Our target was a type II bacterial toxin-antitoxin system ParE-like toxin domain-containing protein.

Target sequence: MSEEQNEKKIEVYQTRRFAKALDKLSEALQAIVEDEIDTIVANPTIGEQKRGDLSFLRVHKFQLNNRLTLLGYSWVEDKLELYLLSVGPHENFYQQQKQHRKADLTLIG

Starting minibinder sequence: SRNFVERDGNLYFLSKQGIIPVRPPPGDEADADADAAERRLTREEYILLAKEYGDPDAVAAALAEQ

The predicted pose of the binder on its target:
Amino acid sequence: MSEEQNEKKIEVYQTRRFAKALDKLSEALQAIVEDEIDTIVANPTIGEQKRGDLSFLRVHKFQLNNRLTLLGYSWVEDKLELYLLSVGPHENFYQQQKQHRKADLTLIG
Amino acid sequence: SRNFVERDGNLYFLSKQGIIPVRPPPGDEADADADAAERRLTREEYILLAKEYGDPDAVAAALAEQ
Repeated sequence: MSEEQNEKKIEVYQTRRFAKALDKLSEALQAIVEDEIDTIVANPTIGEQKRGDLSFLRVHKFQLNNRLTLLGYSWVEDKLELYLLSVGPHENFYQQQKQHRKADLTLIG
Repeated sequence: SRNFVERDGNLYFLSKQGIIPVRPPPGDEADADADAAERRLTREEYILLAKEYGDPDAVAAALAEQ
């Protein structure tokens, strides 16, 4: 019924840790991550929804500098809200999401 | 950053879908410094976490890094 509302009202939020992670990258690597953000904006369900105590989290995976890189975000479909939470190499990713879980849940509400 | 642009105190993401306002983070960065100082996990430790959350790509990547 209200397909036009979905296209016109997506809101994006960005955590400070996401912004800092992006700022640490060279411009070339930033451009790659920004292309992946654009992919998520075009299709917010593309990332796999996680289970358990991280069920708020979706993870989009891509190669950055020949290294598996994970972008953690949350998509609140009924509000059309996209929360960019974290981006980084796979090795520490889930530890960091567990560590930030309480703050992220408070952010998302 | 090429696609994040600040104008008049507002942040925007320049998407192929249009110009999208990016709101300031409502939470703080209480745990942000932990990323810089935290002990790095061993390969076995992060494999266990990747398995816990059902991420076979991360498991495969960790196994390939021998």

Every structure and outcome here came from computational prediction, and none was confirmed by experiment.

We began with K16R/P24W, and given this pair, the model expected greatly improved binding. The binder's loop residue K16 had rested against the target's D38 and made a backbone hydrogen bond to it. Arginine kept both and added a salt bridge. In another loop, P24 had only grazed the target, whereas tryptophan spread its broad ring over the target's Q14, T15, R16 and A19. Either mutation could have helped, and we cannot divide the credit. This variant became the template, the best design so far and the basis for the next step.

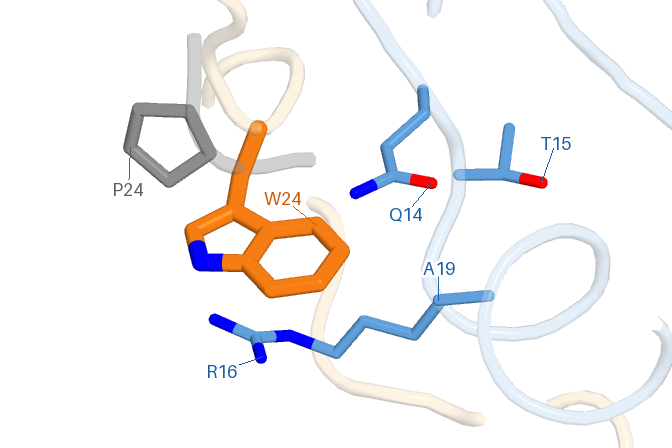
P24W with target residues Q14, T15, R16 and A19, the old side chain in gray, the new one in orange and the target's residues in blue. Dashes in these pictures mark polar contacts in a single prediction; only those that persist from model to model count as bonds in the text.

With Y53Q in place, predicted binding stayed level. In the binder's first helix, tyrosine had hydrogen-bonded to the target's D53 and K98 while lying against L54 and Y94. Glutamine gave up those bonds but stayed against L54 and Y94 and reached the target's K50 and R51, while the binder's E52 paired with K98. The exchange apparently broke even, and we kept tyrosine.

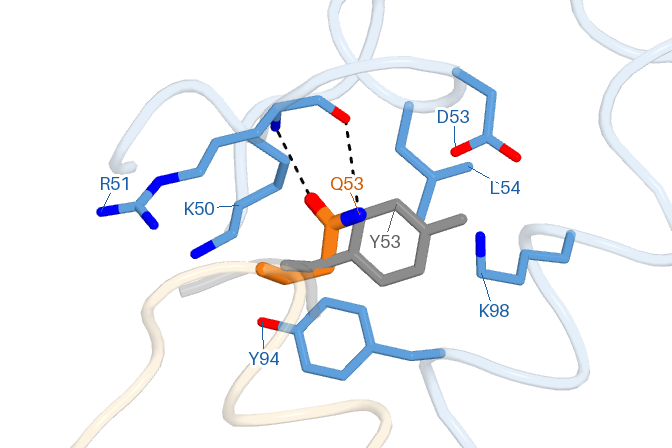
Y53Q with target residues K50, R51, D53, L54, Y94 and K98.

The R23M variant seemed, in the model, to bind about as strongly as the template. This residue, in the binder's third strand, paired backbone to backbone with the target's V12 and Q14 and leaned on Y13. Methionine preserved all that and also touched the target's E11. The backbone probably mattered more than the charge here, and arginine stayed.

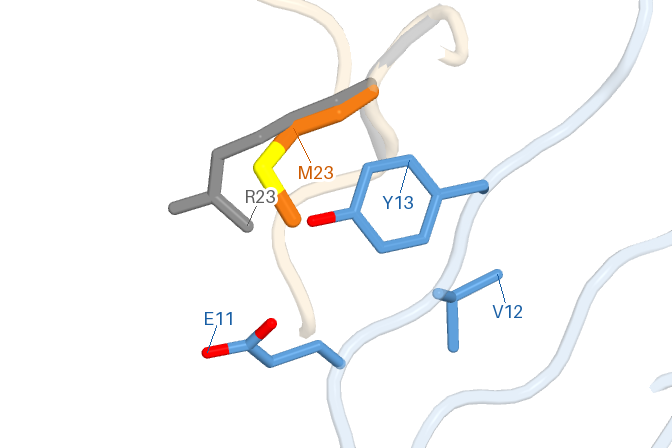
R23M with target residues E11, V12 and Y13.

The binder with A62D was predicted to match the template. Alanine, in the second helix, had only brushed the target's H90, and aspartate formed a hydrogen bond with it. Such a bond may just repay the cost of taking a carboxylate away from water. We left the mutation behind.

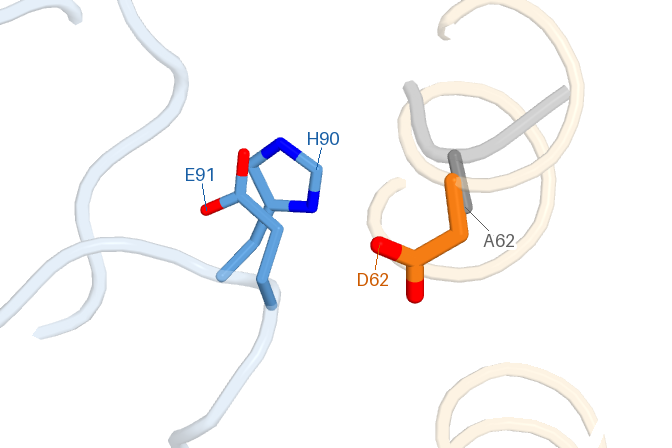
A62D with target residues H90 and E91.

Judged against the template, the A58V variant's computed hold on the target was firmer. Also in the second helix, alanine had fallen just short of the target's L68, H90 and Y94. Valine settled against L70 and H90, suggesting that its branched, nonpolar side chain filled space that alanine left empty. A58V joined the template.

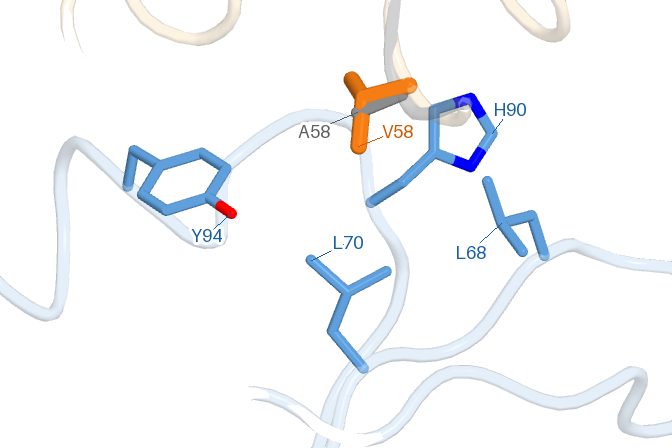
A58V with target residues L68, L70, H90 and Y94.

Next came S15R, which the model rated a far poorer binder. The loop serine had hydrogen-bonded to the target's D38, and arginine replaced that with a salt bridge. But the binder's neighboring R16 lost its backbone bond and packing with D38, and its R2 lost a backbone bond to the target's E34. The long side chain probably disturbed a close fit that serine allowed, so we kept serine.

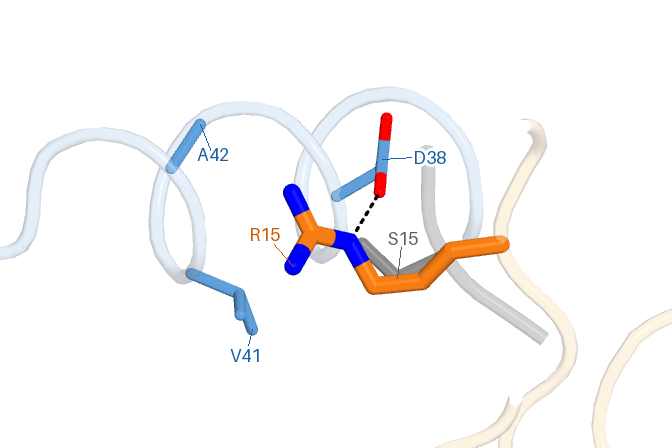
S15R with target residues D38, V41 and A42.

Given D55N, the model expected sharply diminished binding. In the loop between the binder's helices, aspartate had made a salt bridge with the target's K61 and a hydrogen bond with Y94. Asparagine, nearly the same shape but neutral, held no lasting contact, and the binder's D57 and A61 lost packing too. The charge seemed to anchor this region, and aspartate stayed.

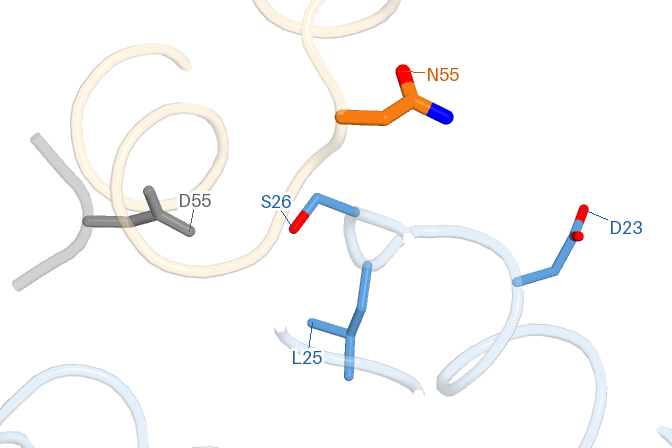
D55N with target residues D23, L25 and S26, the old binder laid onto the new pose.

With F13A in place, predicted binding fell steeply. From the binder's second strand, phenylalanine had covered E34, I37 and D38 on a target helix. Alanine maintained none of this, and the binder's F4 also came away from the target's L22. The ring probably both buried surface and supported its neighbors, and we retained it.

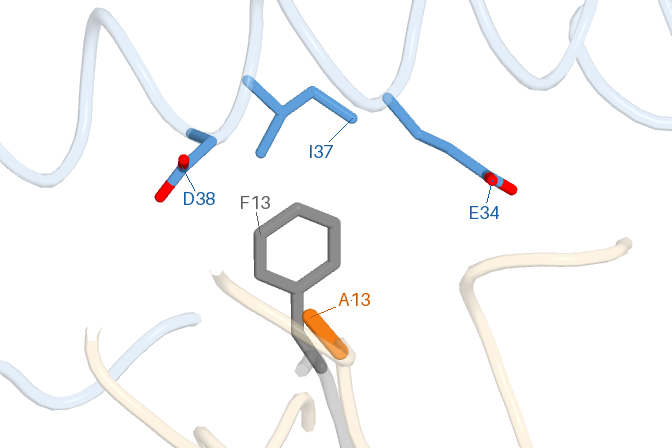
F13A with target residues E34, I37 and D38.

The Q17M/D55N variant seemed, by prediction, to bind less strongly than the template. In the loop at binder position 17, methionine lay against the target's V41 and A42, just as glutamine had. N55 again lacked the bonds to the target's K61 and Y94, and merely grazed its D35. The previous D55N result made that mutation the likely cause, though the contacts did not explain why this drop was smaller. Neither mutation was kept.

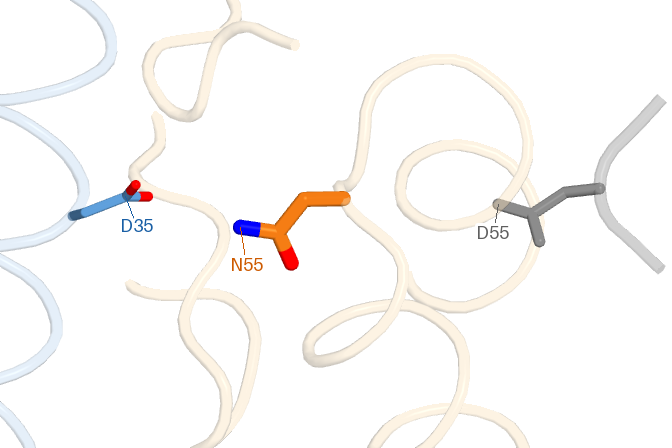
D55N with target residue D35, the old binder laid onto the new pose.

The binder with Y46E was predicted to outbind the template. Tyrosine, in the first helix, had rested on the target's H90 and E91. Glutamate did the same and added a hydrogen bond to H90. Elsewhere, the binder's E38 gained a hydrogen bond to the target's Q96, and its L41 a backbone bond to N92. These polar links may have outweighed the cost of placing an acid beside E91. We carried Y46E forward.

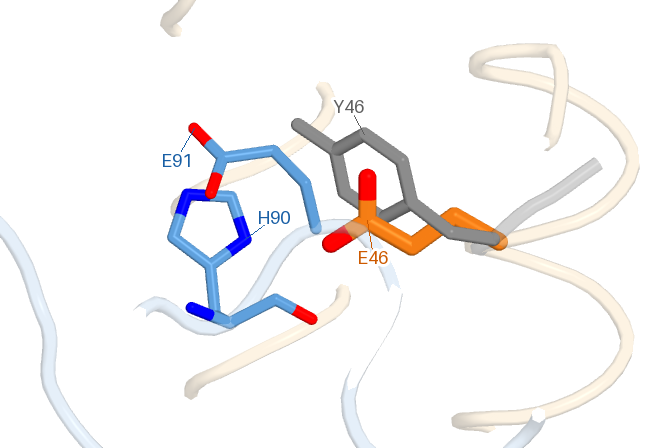
Y46E with target residues H90 and E91.

Judged against this new template, the R39L variant's modelled hold was neither firmer nor looser. The loop arginine had no persistent contact. Leucine made a backbone hydrogen bond to the target's N92, while the binder's E38 lost its bond to Q96. Neither side chain appeared to contribute much, and the template stood.

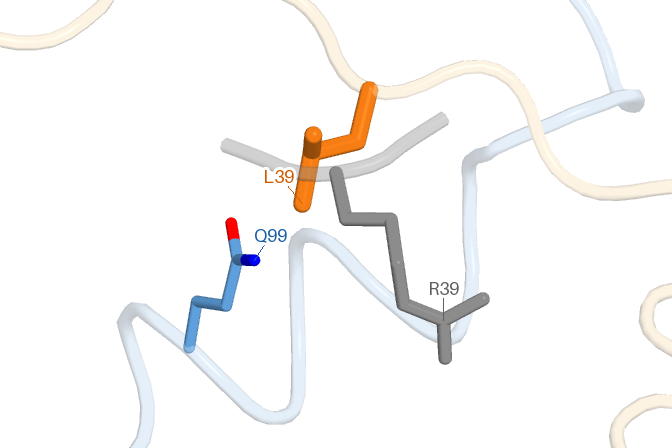
R39L with target residue Q99.

E38D gave a binder predicted to be on par with the template. In the same loop, glutamate had hydrogen-bonded to the target's Q96, and the shorter aspartate bonded to Q99 instead. Either acid could apparently find a glutamine on this target helix. We stayed with glutamate.

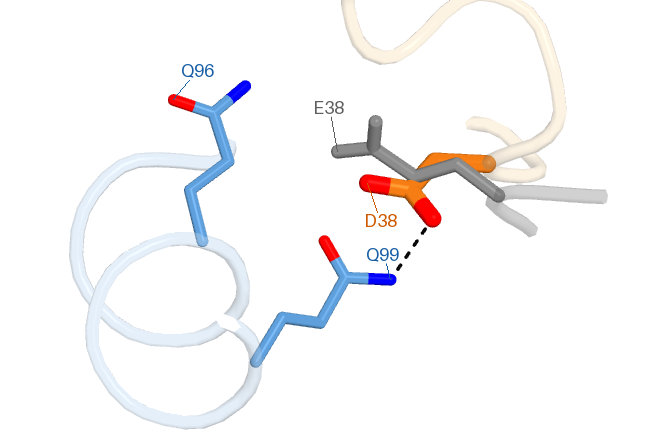
E38D with target residues Q96 and Q99.

Given W24S/D57Y, the model expected diminished binding. Serine surrendered the tryptophan's coverage of the target's Q14, T15, R16 and A19. In the binder's second helix, tyrosine still touched the target's K61 but could not form the salt bridge that aspartate had made. Both losses were plausible causes, and this step could not separate them. We took neither mutation.

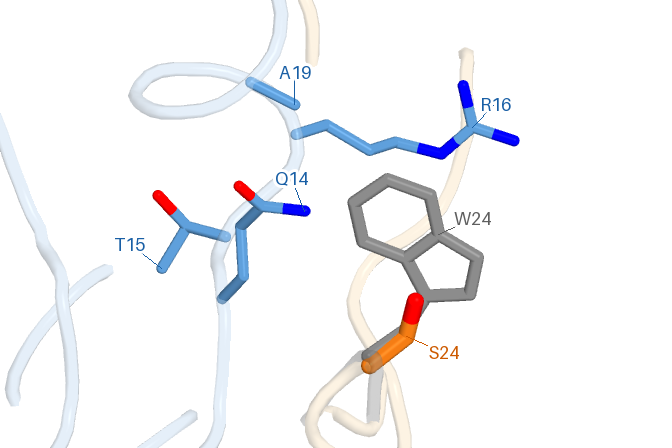
W24S with target residues Q14, T15, R16 and A19.

With Q17L in place, computed binding stayed level. Leucine lay against the target's V41 and A42, as glutamine and methionine had. A more hydrophobic side chain might have suited that nonpolar pair, but it reached nothing new, which may be why it brought no gain. Glutamine remained.

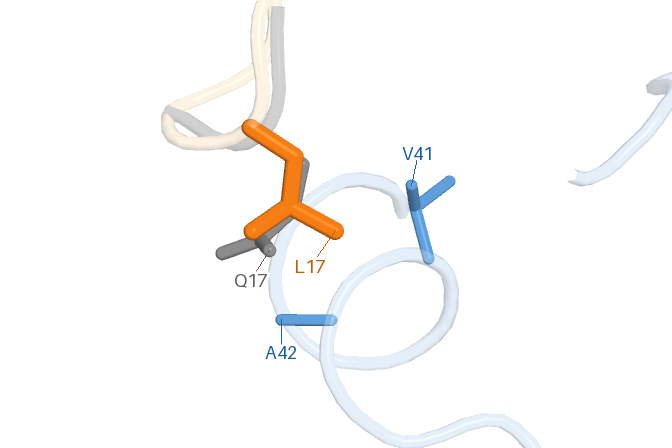
Q17L with target residues V41 and A42.

The D31W/Y53Q variant seemed to bind about as strongly as the template in the model. The binder's loop residue D31 had no stable contact, whereas tryptophan reached the target's K102, A103 and L107. Q53 again traded bonds to the target's D53 and K98 for contacts with K50 and R51. Since Y53Q had been neutral on an earlier template, the tryptophan probably added little. We passed over both.

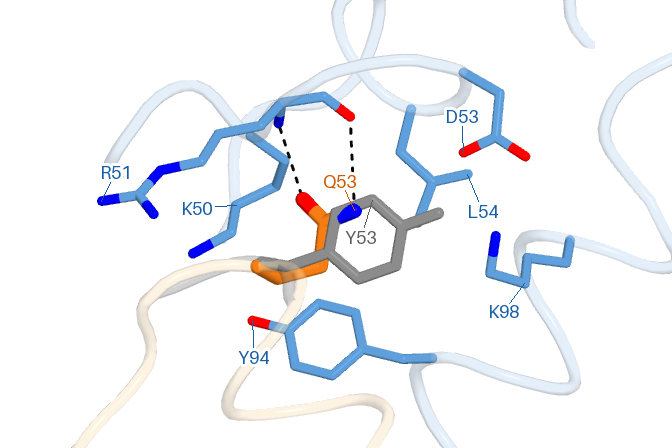
Y53Q with target residues K50, R51, D53, L54, Y94 and K98.

The binder with D31W/E38D was predicted to match the template. This time the tryptophan found no lasting partner, suggesting that its earlier placement was loose. The binder's D38 hydrogen-bonded to the target's Q96, as glutamate had. The template was unchanged.

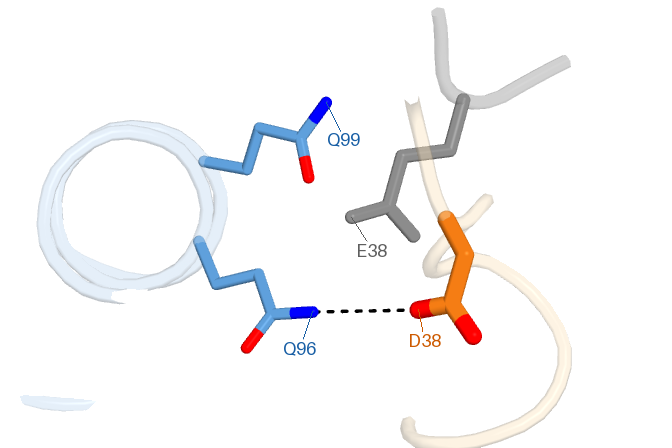
E38D with target residues Q96 and Q99.

Judged against the template, the A50I variant's predicted hold was much looser. At this position in the first helix, alanine and isoleucine alike only skimmed the target's Y94. However, the binder's E46, E38 and L41 lost their hydrogen bonds to the target's H90, Q96 and N92, and its D55 came near the like-charged E48 of the target. The extra bulk may have shifted the helix and nearby loops, so we kept alanine.

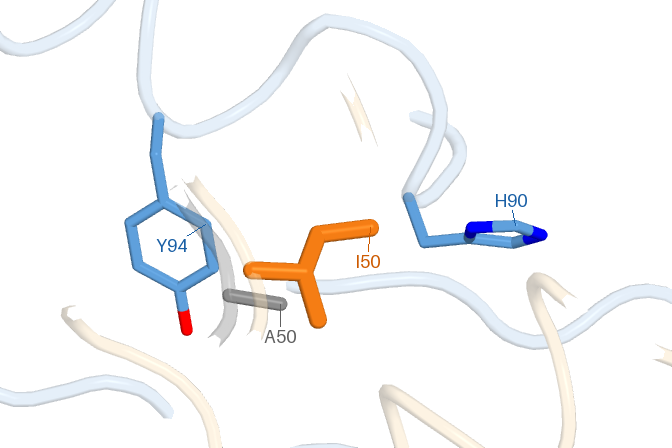
A50I with target residues H90 and Y94.

Then came E38A, rated by the model a much poorer binder. Alanine lost the hydrogen bond to the target's Q96, and the binder's E52 and E65 lost bonds to the target's R51 and H90. That Q96 bond had vanished without penalty in R39L, so it could hardly explain the whole drop. Since aspartate was tolerated, an acid here may help position the surrounding region. Glutamate stayed.

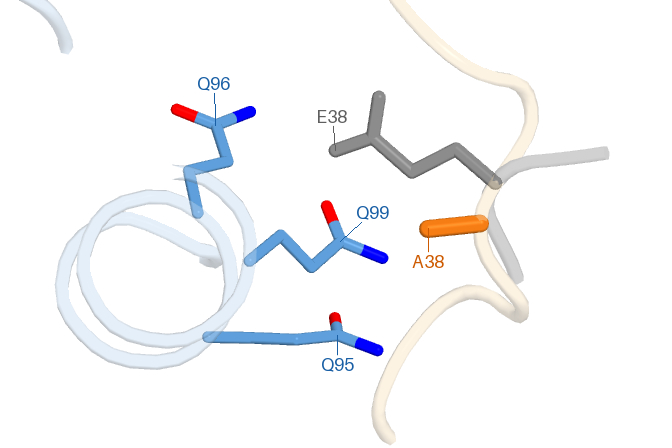
E38A with target residues Q95, Q96 and Q99.

The best design overall therefore carried K16R/P24W/Y46E/A58V. It was predicted to bind far better than the starting design, and the model was confident of its interface.

Final sequence: SRNFVERDGNLYFLSRQGIIPVRWPPGDEADADADAAERRLTREEEILLAKEYGDPDVVAAALAEQ

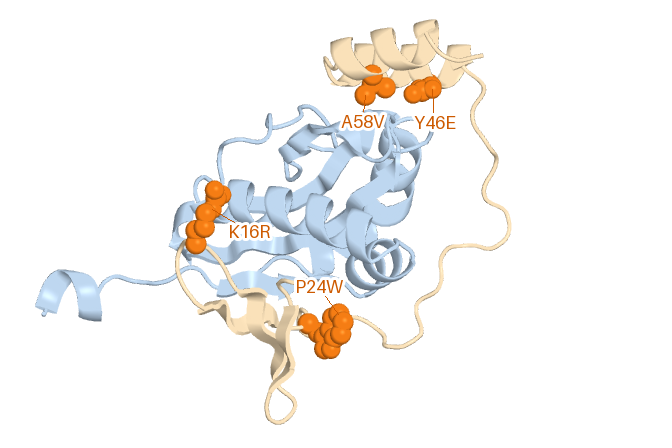
The whole final complex, with the target in pale blue, the binder in pale orange and the side chains that differ from the start as orange spheres.

So what did this target want? Along its helix bearing E34, I37 and D38, the predictions favored a large hydrophobic ring at binder position 13 and a small hydrogen-bonding serine at 15. They favored arginine at 16 and tryptophan at 24 as a pair, one meeting the target's D38 and the other covering its Q14 to A19 region, beside the backbone pairing made by binder residue 23. Around the target's K61, L70, H90 and Y94, they favored aspartate at binder position 55, valine at 58, glutamate at 46 and a small residue at 50, with an acid at 38 facing the target's Q96 and Q99. The binder's D57 also paired with K61, although its value was never isolated.

Binder positions 17, 23, 31, 39, 53 and 62 tolerated the replacements tried, without predicted gain. The predictions argued against bulk at 15 or 50, against removing the ring at 13, and against losing the acid at 38 or 55, and they gave little reward for a new contact that displaced an existing one.